User: How can a nanobody grip a patch of strands and loops where hydrophobic side chains lie among hydroxyls and charges? The target is a phosphatase from Bacillota.

Target: MKVDTHIHSLYSDGIYTIEEILEMLLKRHVEVFSITDHDTVDGIKEVKRIGYTPMTFVSGIEFTCKEMQFNSIKKAFSIHLLGYGFDEDNAQLLQALKKRKENVENAYDTLCRHLSMLNYPIKKEEIPISCGNVLQLRDVTAHVKQKYPMVSEDILTMIEHASSVFDNINISVEDAIQLIHNAGGKAIWAHPFCVYKQFVKTNITEEEVVAILELLKNTGLDGMEAYYHAFSKERQNWLYALAKKNNMIYTAGSDFHGSKGRDFMGIEL

Starting nanobody: QLQLVESGGGLVQAGGSMRLSCAASRNLDNVVIGWHRQAPGKQRELVAKIGDRITYYADSVKGRFTISRDNTKNTVYLQMNSLKVEDTAVYYCAAYVLSELEAYWGQGTQVTVSS

Expert: It has to cover the nonpolar surface while giving partners to any polar groups it shields from water. The structures and binding effects discussed here are all inferred by computation, not measured. Numbering runs sequentially along each chain, without an antibody scheme. Each design is built on and compared with the incumbent, the best so far.

User: In the binder, CDR2's Lys49 hydrogen-bonds to target Thr56 and the Pro54 backbone. In CDR3, Tyr96 touches target Met1, Val3 and Val32, while Leu101 sits among target Tyr84, Ile188, Ile249 and Thr251. What does K49R+Y96A+L101I do?

Expert: Predicted binding is far weaker, and no reliable complex emerges. Removing a ring and moving a branch point could both spoil packing, but no single substitution can be blamed.

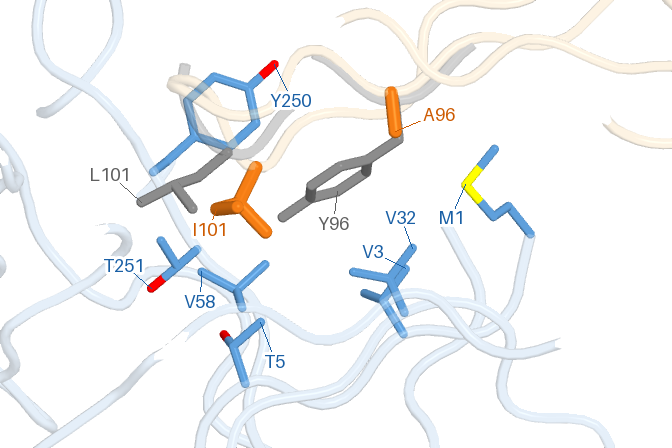
L101I and Y96A are overlaid on the incumbent's pose near target Met1, Val32 and Thr251, with old side chains gray, new ones orange and target residues blue. Dashes in these pictures mark polar contacts in a single prediction; the text follows the consensus of the predictions, so the two can differ.

User: CDR3's Leu98 only grazes target Thr56 and Val58. What about L98Y?

Expert: It ranks lower. The tyrosine rests against both residues, but binder Ile54 loses target Pro54, and binder Tyr96 loses target Val3. In this design, accommodating the ring may cost more than it gains.

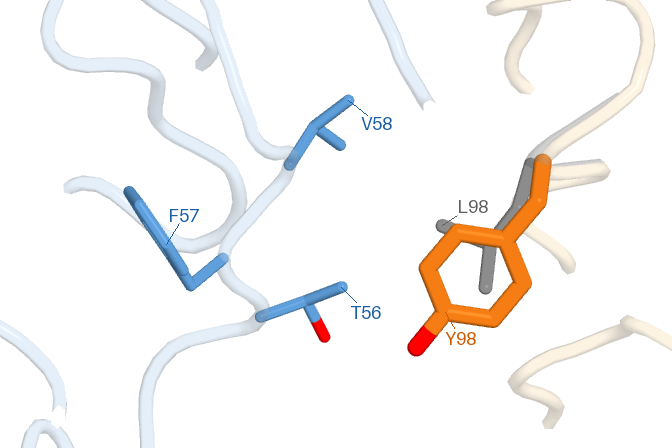
L98Y is shown beside target Thr56, Phe57 and Val58.

User: Ile54 in CDR2 leans on target Pro54. How does I54E fare?

Expert: Predicted binding is essentially unchanged, so the incumbent stays. Glutamate finds no lasting partner, which suggests that the isoleucine's contact contributes little.

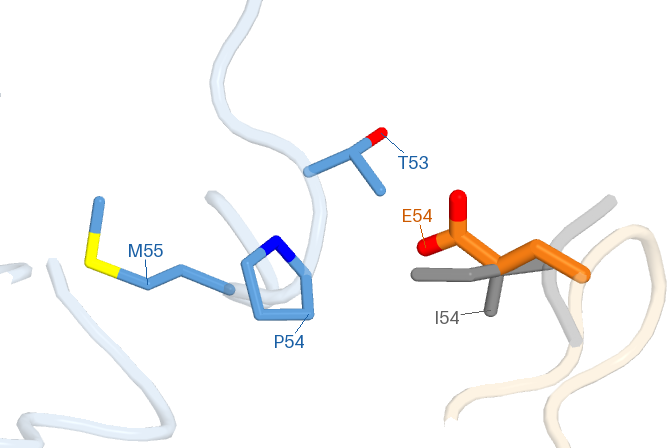
I54E appears with target Thr53, Pro54 and Met55.

User: K49R+Y96R+L101F changes the binder's lysine at target Pro54 and Thr56, its tyrosine by Met1 and its leucine by Ile249. What happens?

Expert: The design ranks far lower and cannot be placed with confidence. Charge on a nonpolar surface and a ring in leucine's space are plausible liabilities, though neither is separated from K49R.

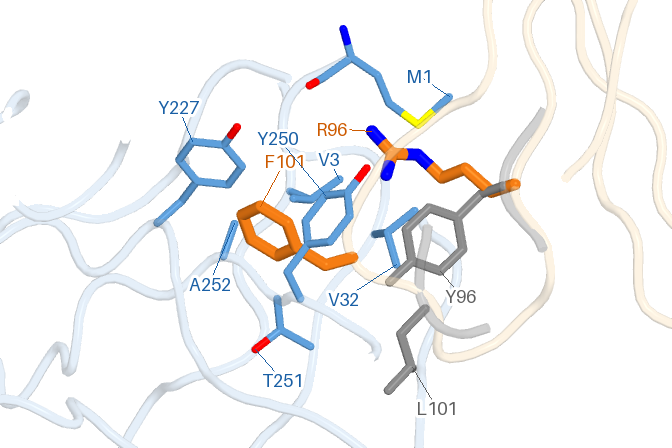
L101F and Y96R are laid onto the incumbent's pose near target Met1, Val32, Tyr250 and Thr251.

User: CDR3's Ser99 brushes target Lys186 and Ile249. What if it changes along with those same tyrosine and leucine contacts, in Y96Q+S99F+L101Y?

Expert: That is expected to reduce affinity. The binder shifts, and Phe99 takes over much of leucine's site, touching target Tyr84, Lys186, Ile249 and Thr251. Tyr101 moves to target Val3, Tyr250 and Leu269, hydrogen-bonding to the Tyr250 backbone, while Gln96 bonds to target Thr56.

Binder Arg53 gains a salt bridge to target Glu88 but approaches the like charge of Lys48. Hydrogen bonds from binder His36 to target Glu31 and from binder Glu102 to target Tyr250 disappear. The new arrangement apparently does not repay what it displaces.

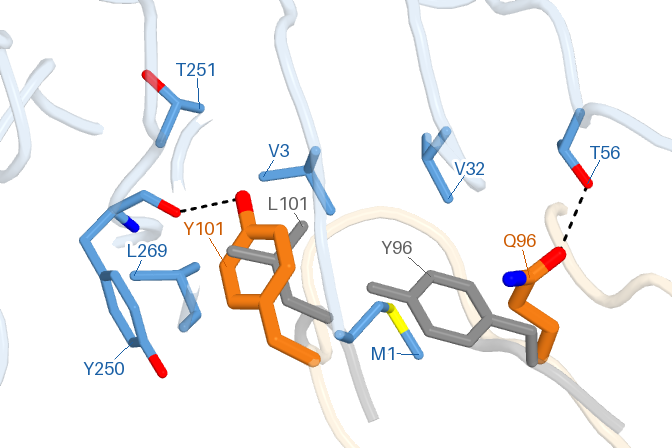
L101Y and Y96Q are shown near target Val3, Thr56, Tyr250 and Leu269, with the old binder laid onto the new pose.

User: CDR1's Ile33 makes no consistent target contact. In CDR3, Glu102 lies against and hydrogen-bonds to target Tyr250, and Ala103 touches target Met1 and Leu269. What of I33T+E102R+A103P?

Expert: Predicted binding is stronger, and all three substitutions pass into the new incumbent. Thr33 still has no steady partner, while Arg102 and Pro103 keep their predecessors' contacts, so contacts alone do not explain the gain. Proline might stiffen the loop and arginine might suit the aromatic ring, but this design cannot apportion credit.

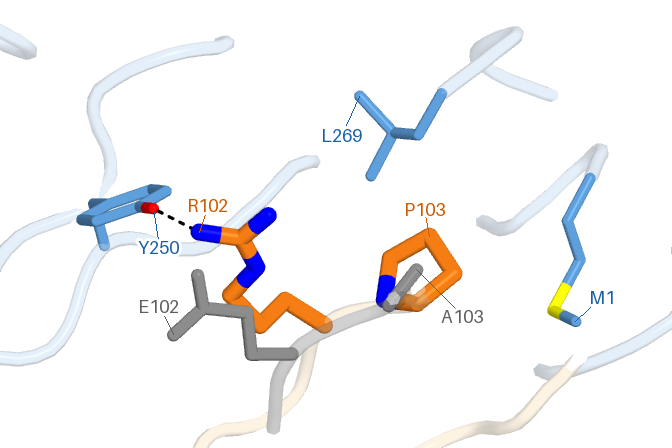
A103P and E102R are drawn with target Met1, Tyr250 and Leu269.

User: Binder Arg102 now touches and hydrogen-bonds to target Tyr250. What does reverting it alone, R102E, show?

Expert: The reversion ranks lower. Glutamate still touches Tyr250 and gains a salt bridge to target Lys244, but lacks the hydrogen bond here. Binder Val32 also meets target Thr56. Arginine therefore seems to help in its own right, perhaps because its flat, cationic end suits a tyrosine ring, whereas a surface salt bridge must compete with water.

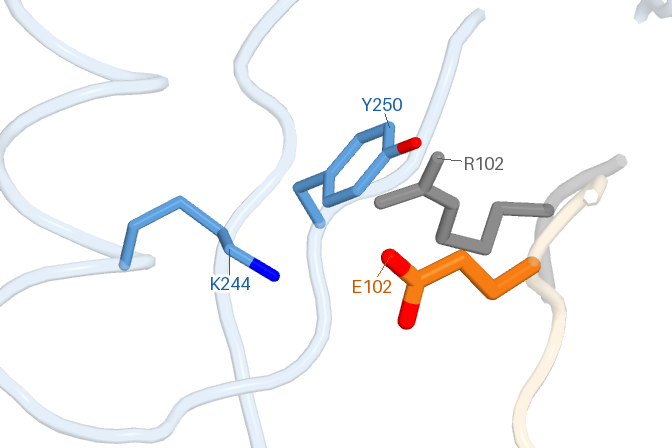
R102E is shown with target Lys244 and Tyr250.

User: And L101G, removing the binder side chain among target Tyr84, Ile188, Ile249 and Thr251?

Expert: Expected affinity drops sharply, with no dependable binding geometry. Glycine probably leaves this largely hydrophobic site empty and also loosens the loop, pointing to Leu101 as an anchor.

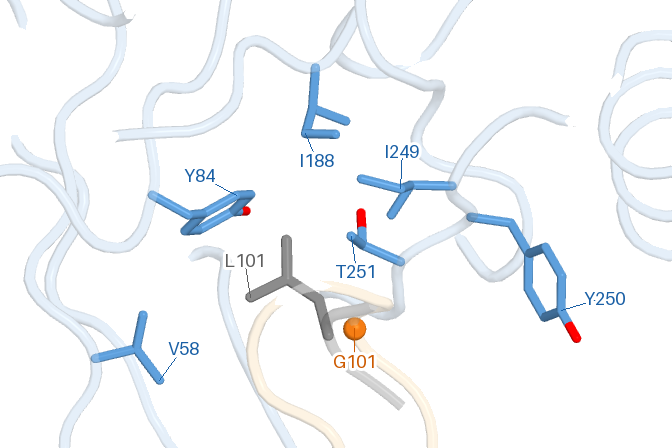
L101G appears among target Tyr84, Ile188, Ile249 and Thr251.

User: Binder Tyr56, in CDR2, rests on target Pro54. Does Y56F matter?

Expert: It ranks about level, and the incumbent keeps tyrosine. Phenylalanine makes the same contact, so the hydroxyl appears dispensable.

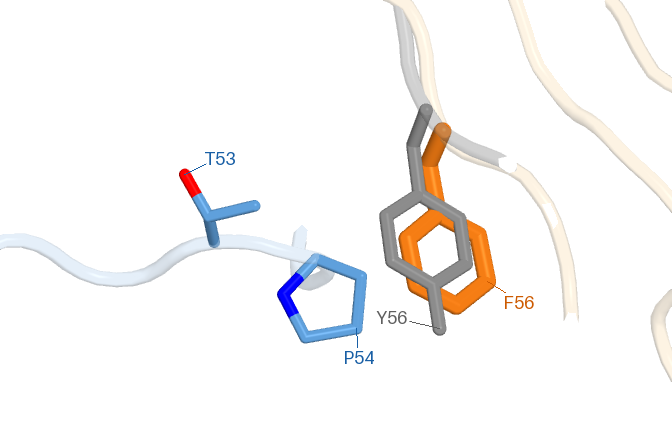
Y56F is drawn beside target Thr53 and Pro54.

User: Y96F+L98A+R102L alters the binder's ring at target Met1, Val3 and Val32, its light touch on Thr56 and Val58, and its bond to Tyr250. How does that compare?

Expert: Predicted binding is much weaker. Phe96 touches target Val32 and Val58 but leaves Met1 and Val3, Ala98 has no stable contact, and Leu102 meets Tyr250 without a hydrogen bond. These losses may add up, though their shares are unknown.

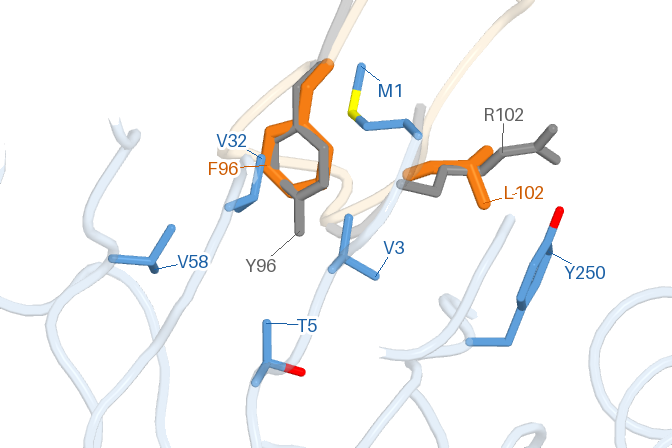
Y96F and R102L are shown with target Met1, Val32, Val58 and Tyr250.

User: Binder Leu98 still only skims target Thr56 and Val58. What does L98Y do in this incumbent?

Expert: Here it is expected to enhance affinity, and it is carried forward. Tyr98 again covers Thr56 and Val58, and binder Tyr96 again loses target Val3, but now picks up Val58. The same substitution ranks lower without I33T+E102R+A103P, so that set may shape the loop to let both rings fit. A substitution's value can depend on the sequence around it.

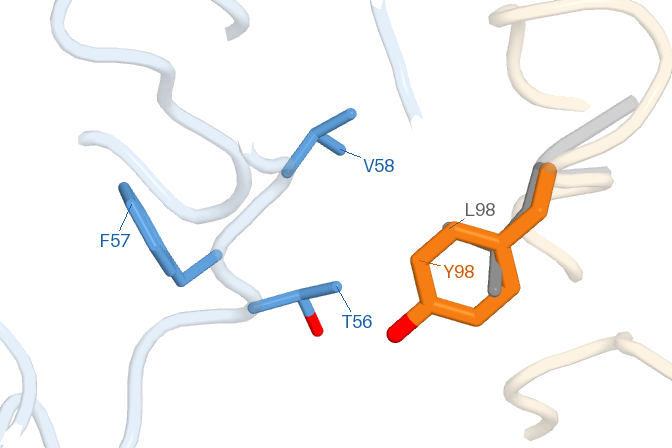
L98Y appears alongside target Thr56, Phe57 and Val58.

User: Binder Tyr96 now lies against target Met1, Val32 and Val58. What follows from Y96R?

Expert: The design ranks far lower, and its placement is uncertain. Arginine would probably have to shed water among nonpolar side chains that offer its charge no compensation.

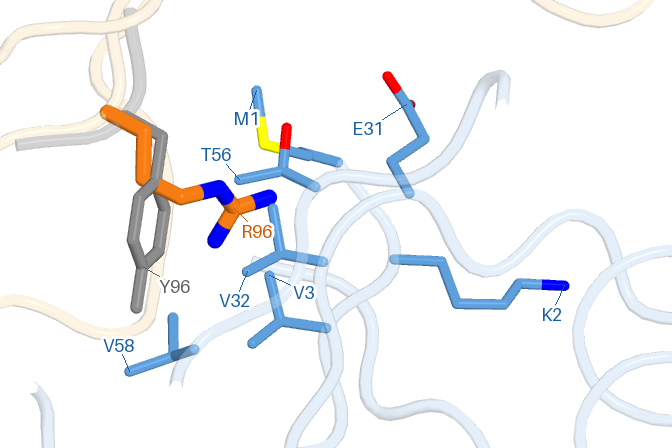
Y96R is overlaid on the incumbent's pose near target Met1, Glu31, Val32 and Val58.

User: Binder Leu101 occupies the site around target Ile188, Arg102 bonds to target Tyr250, and Pro103 touches target Met1 and Leu269. What about L101M+R102E+P103A?

Expert: A large reduction in affinity is predicted. Met101 keeps target Tyr84, Ile249 and Thr251 but trades Ile188 for Thr5. Glu102 retains the Tyr250 hydrogen bond, while Ala103 keeps only Met1. Binder Tyr96 also loses target Val58, and framework Trp105 loses its hydrogen bond to the target's Leu269 backbone. The whole loop may sit less snugly, although methionine's effect is entangled with the reversions.

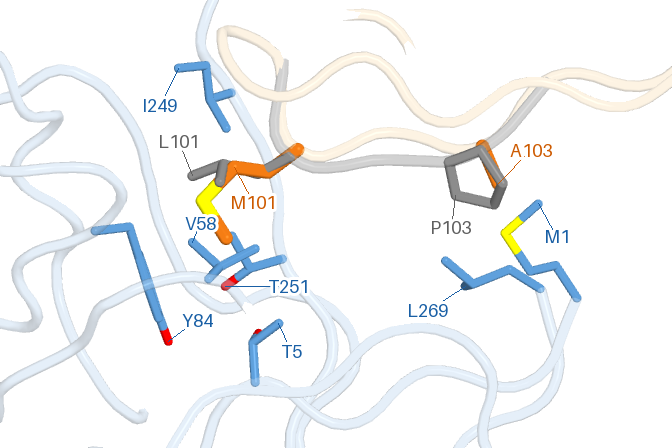
L101M and P103A are drawn with target Met1, Thr5, Tyr84, Ile249 and Leu269.

User: Starting from those same contacts, how does L101I+R102E+P103A do?

Expert: It ranks far below the incumbent, with no trustworthy structure to inspect. Isoleucine branches closer to the backbone than leucine and may fit poorly, but the reversions could also account for the drop.

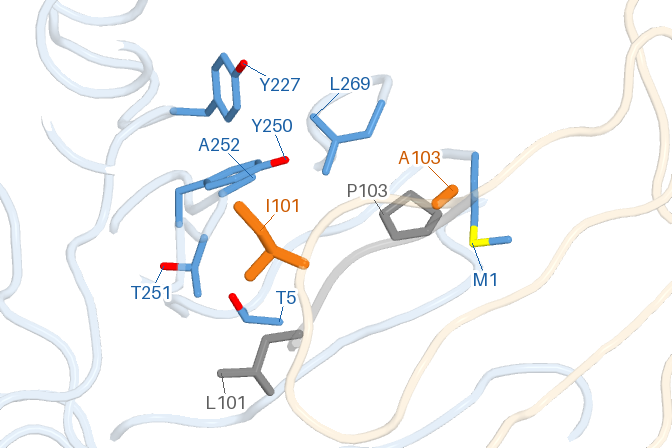
L101I and P103A are laid onto the incumbent's pose near target Met1, Tyr250, Thr251 and Leu269.

User: What if only the binder's proline against target Met1 and Leu269 changes, in P103L?

Expert: Predicted binding is far weaker, and no convincing complex forms. Both alanine and proline can fit here, so leucine is probably too bulky. Losing proline's backbone constraint may add to the cost.

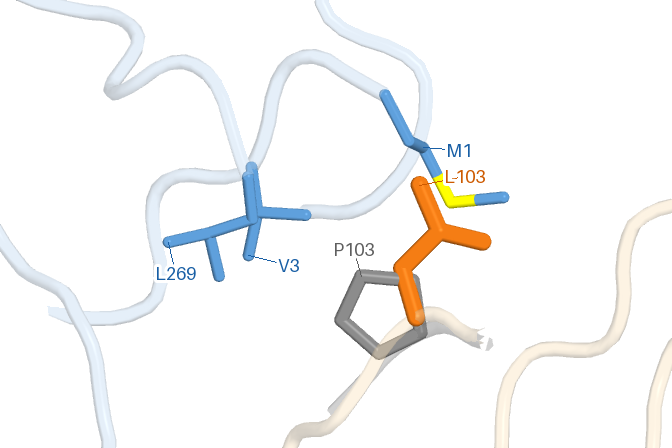
P103L is overlaid on the incumbent's pose beside target Met1, Val3 and Leu269.

User: And R102Y, replacing the binder arginine that touches and bonds to target Tyr250?

Expert: That ranks lower. Tyr102 reaches target Tyr227, Tyr250 and Leu269 but makes no hydrogen bond. Broader packing apparently cannot replace arginine's combination of positive charge and hydrogen bonding.

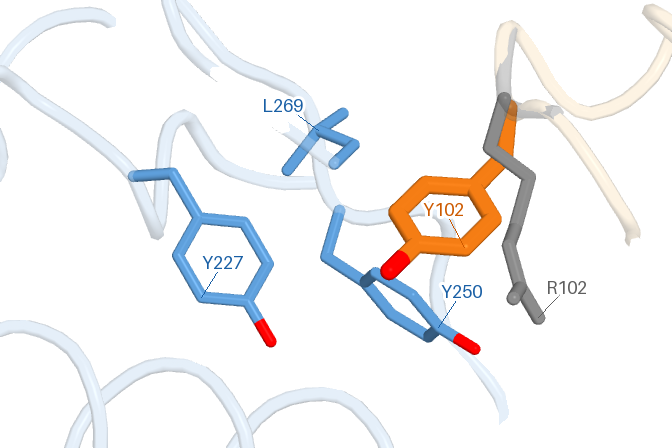
R102Y is shown with target Tyr227, Tyr250 and Leu269.

User: Which design comes out best overall?

Expert: The one carrying I33T+L98Y+E102R+A103P. Its predicted binding is far stronger than the starting nanobody's, and its interface is modelled with confidence.

Final sequence: QLQLVESGGGLVQAGGSMRLSCAASRNLDNVVTGWHRQAPGKQRELVAKIGDRITYYADSVKGRFTISRDNTKNTVYLQMNSLKVEDTAVYYCAAYVYSELRPYWGQGTQVTVSS

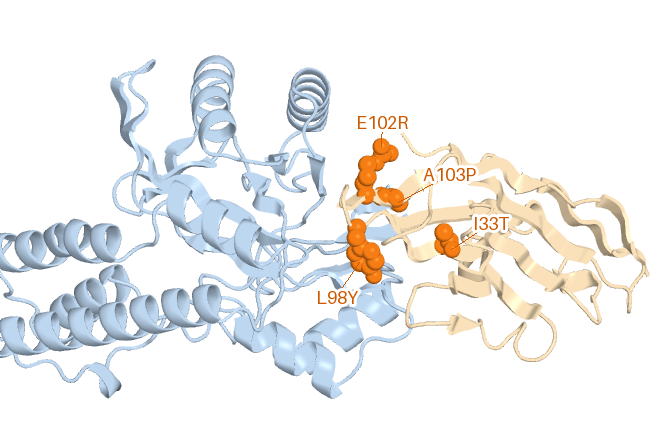
The whole complex shows the target in pale blue and the binder in pale orange, with the I33T+L98Y+E102R+A103P side chains as orange spheres.

User: So what does this target want from a binder?

Expert: The predictions favor a closely fitted CDR3. That means leucine at 101 for the site formed by target Tyr84, Ile188, Ile249 and Thr251, tyrosine at 96 over target Met1, Val32 and Val58, and a compact residue such as proline at 103 against target Met1 and Leu269. At 102, they prefer arginine to glutamate or tyrosine beside target Tyr250. Tyrosine at 98 helps over target Thr56 and Val58, but only in the background containing Thr33, Arg102 and Pro103.

Around this core, binder His36 hydrogen-bonds to target Glu31, Lys49 to target Thr56 and the Pro54 backbone, and Trp105 to the target's Leu269 backbone, though none is varied alone. Binder positions 54 and 56 look more forgiving, accepting glutamate and phenylalanine respectively.

The predictions argue against emptying position 101, putting a positive charge at 96 or adding bulk at 103. They also caution against trusting a new salt bridge or wider packing without checking what it displaces.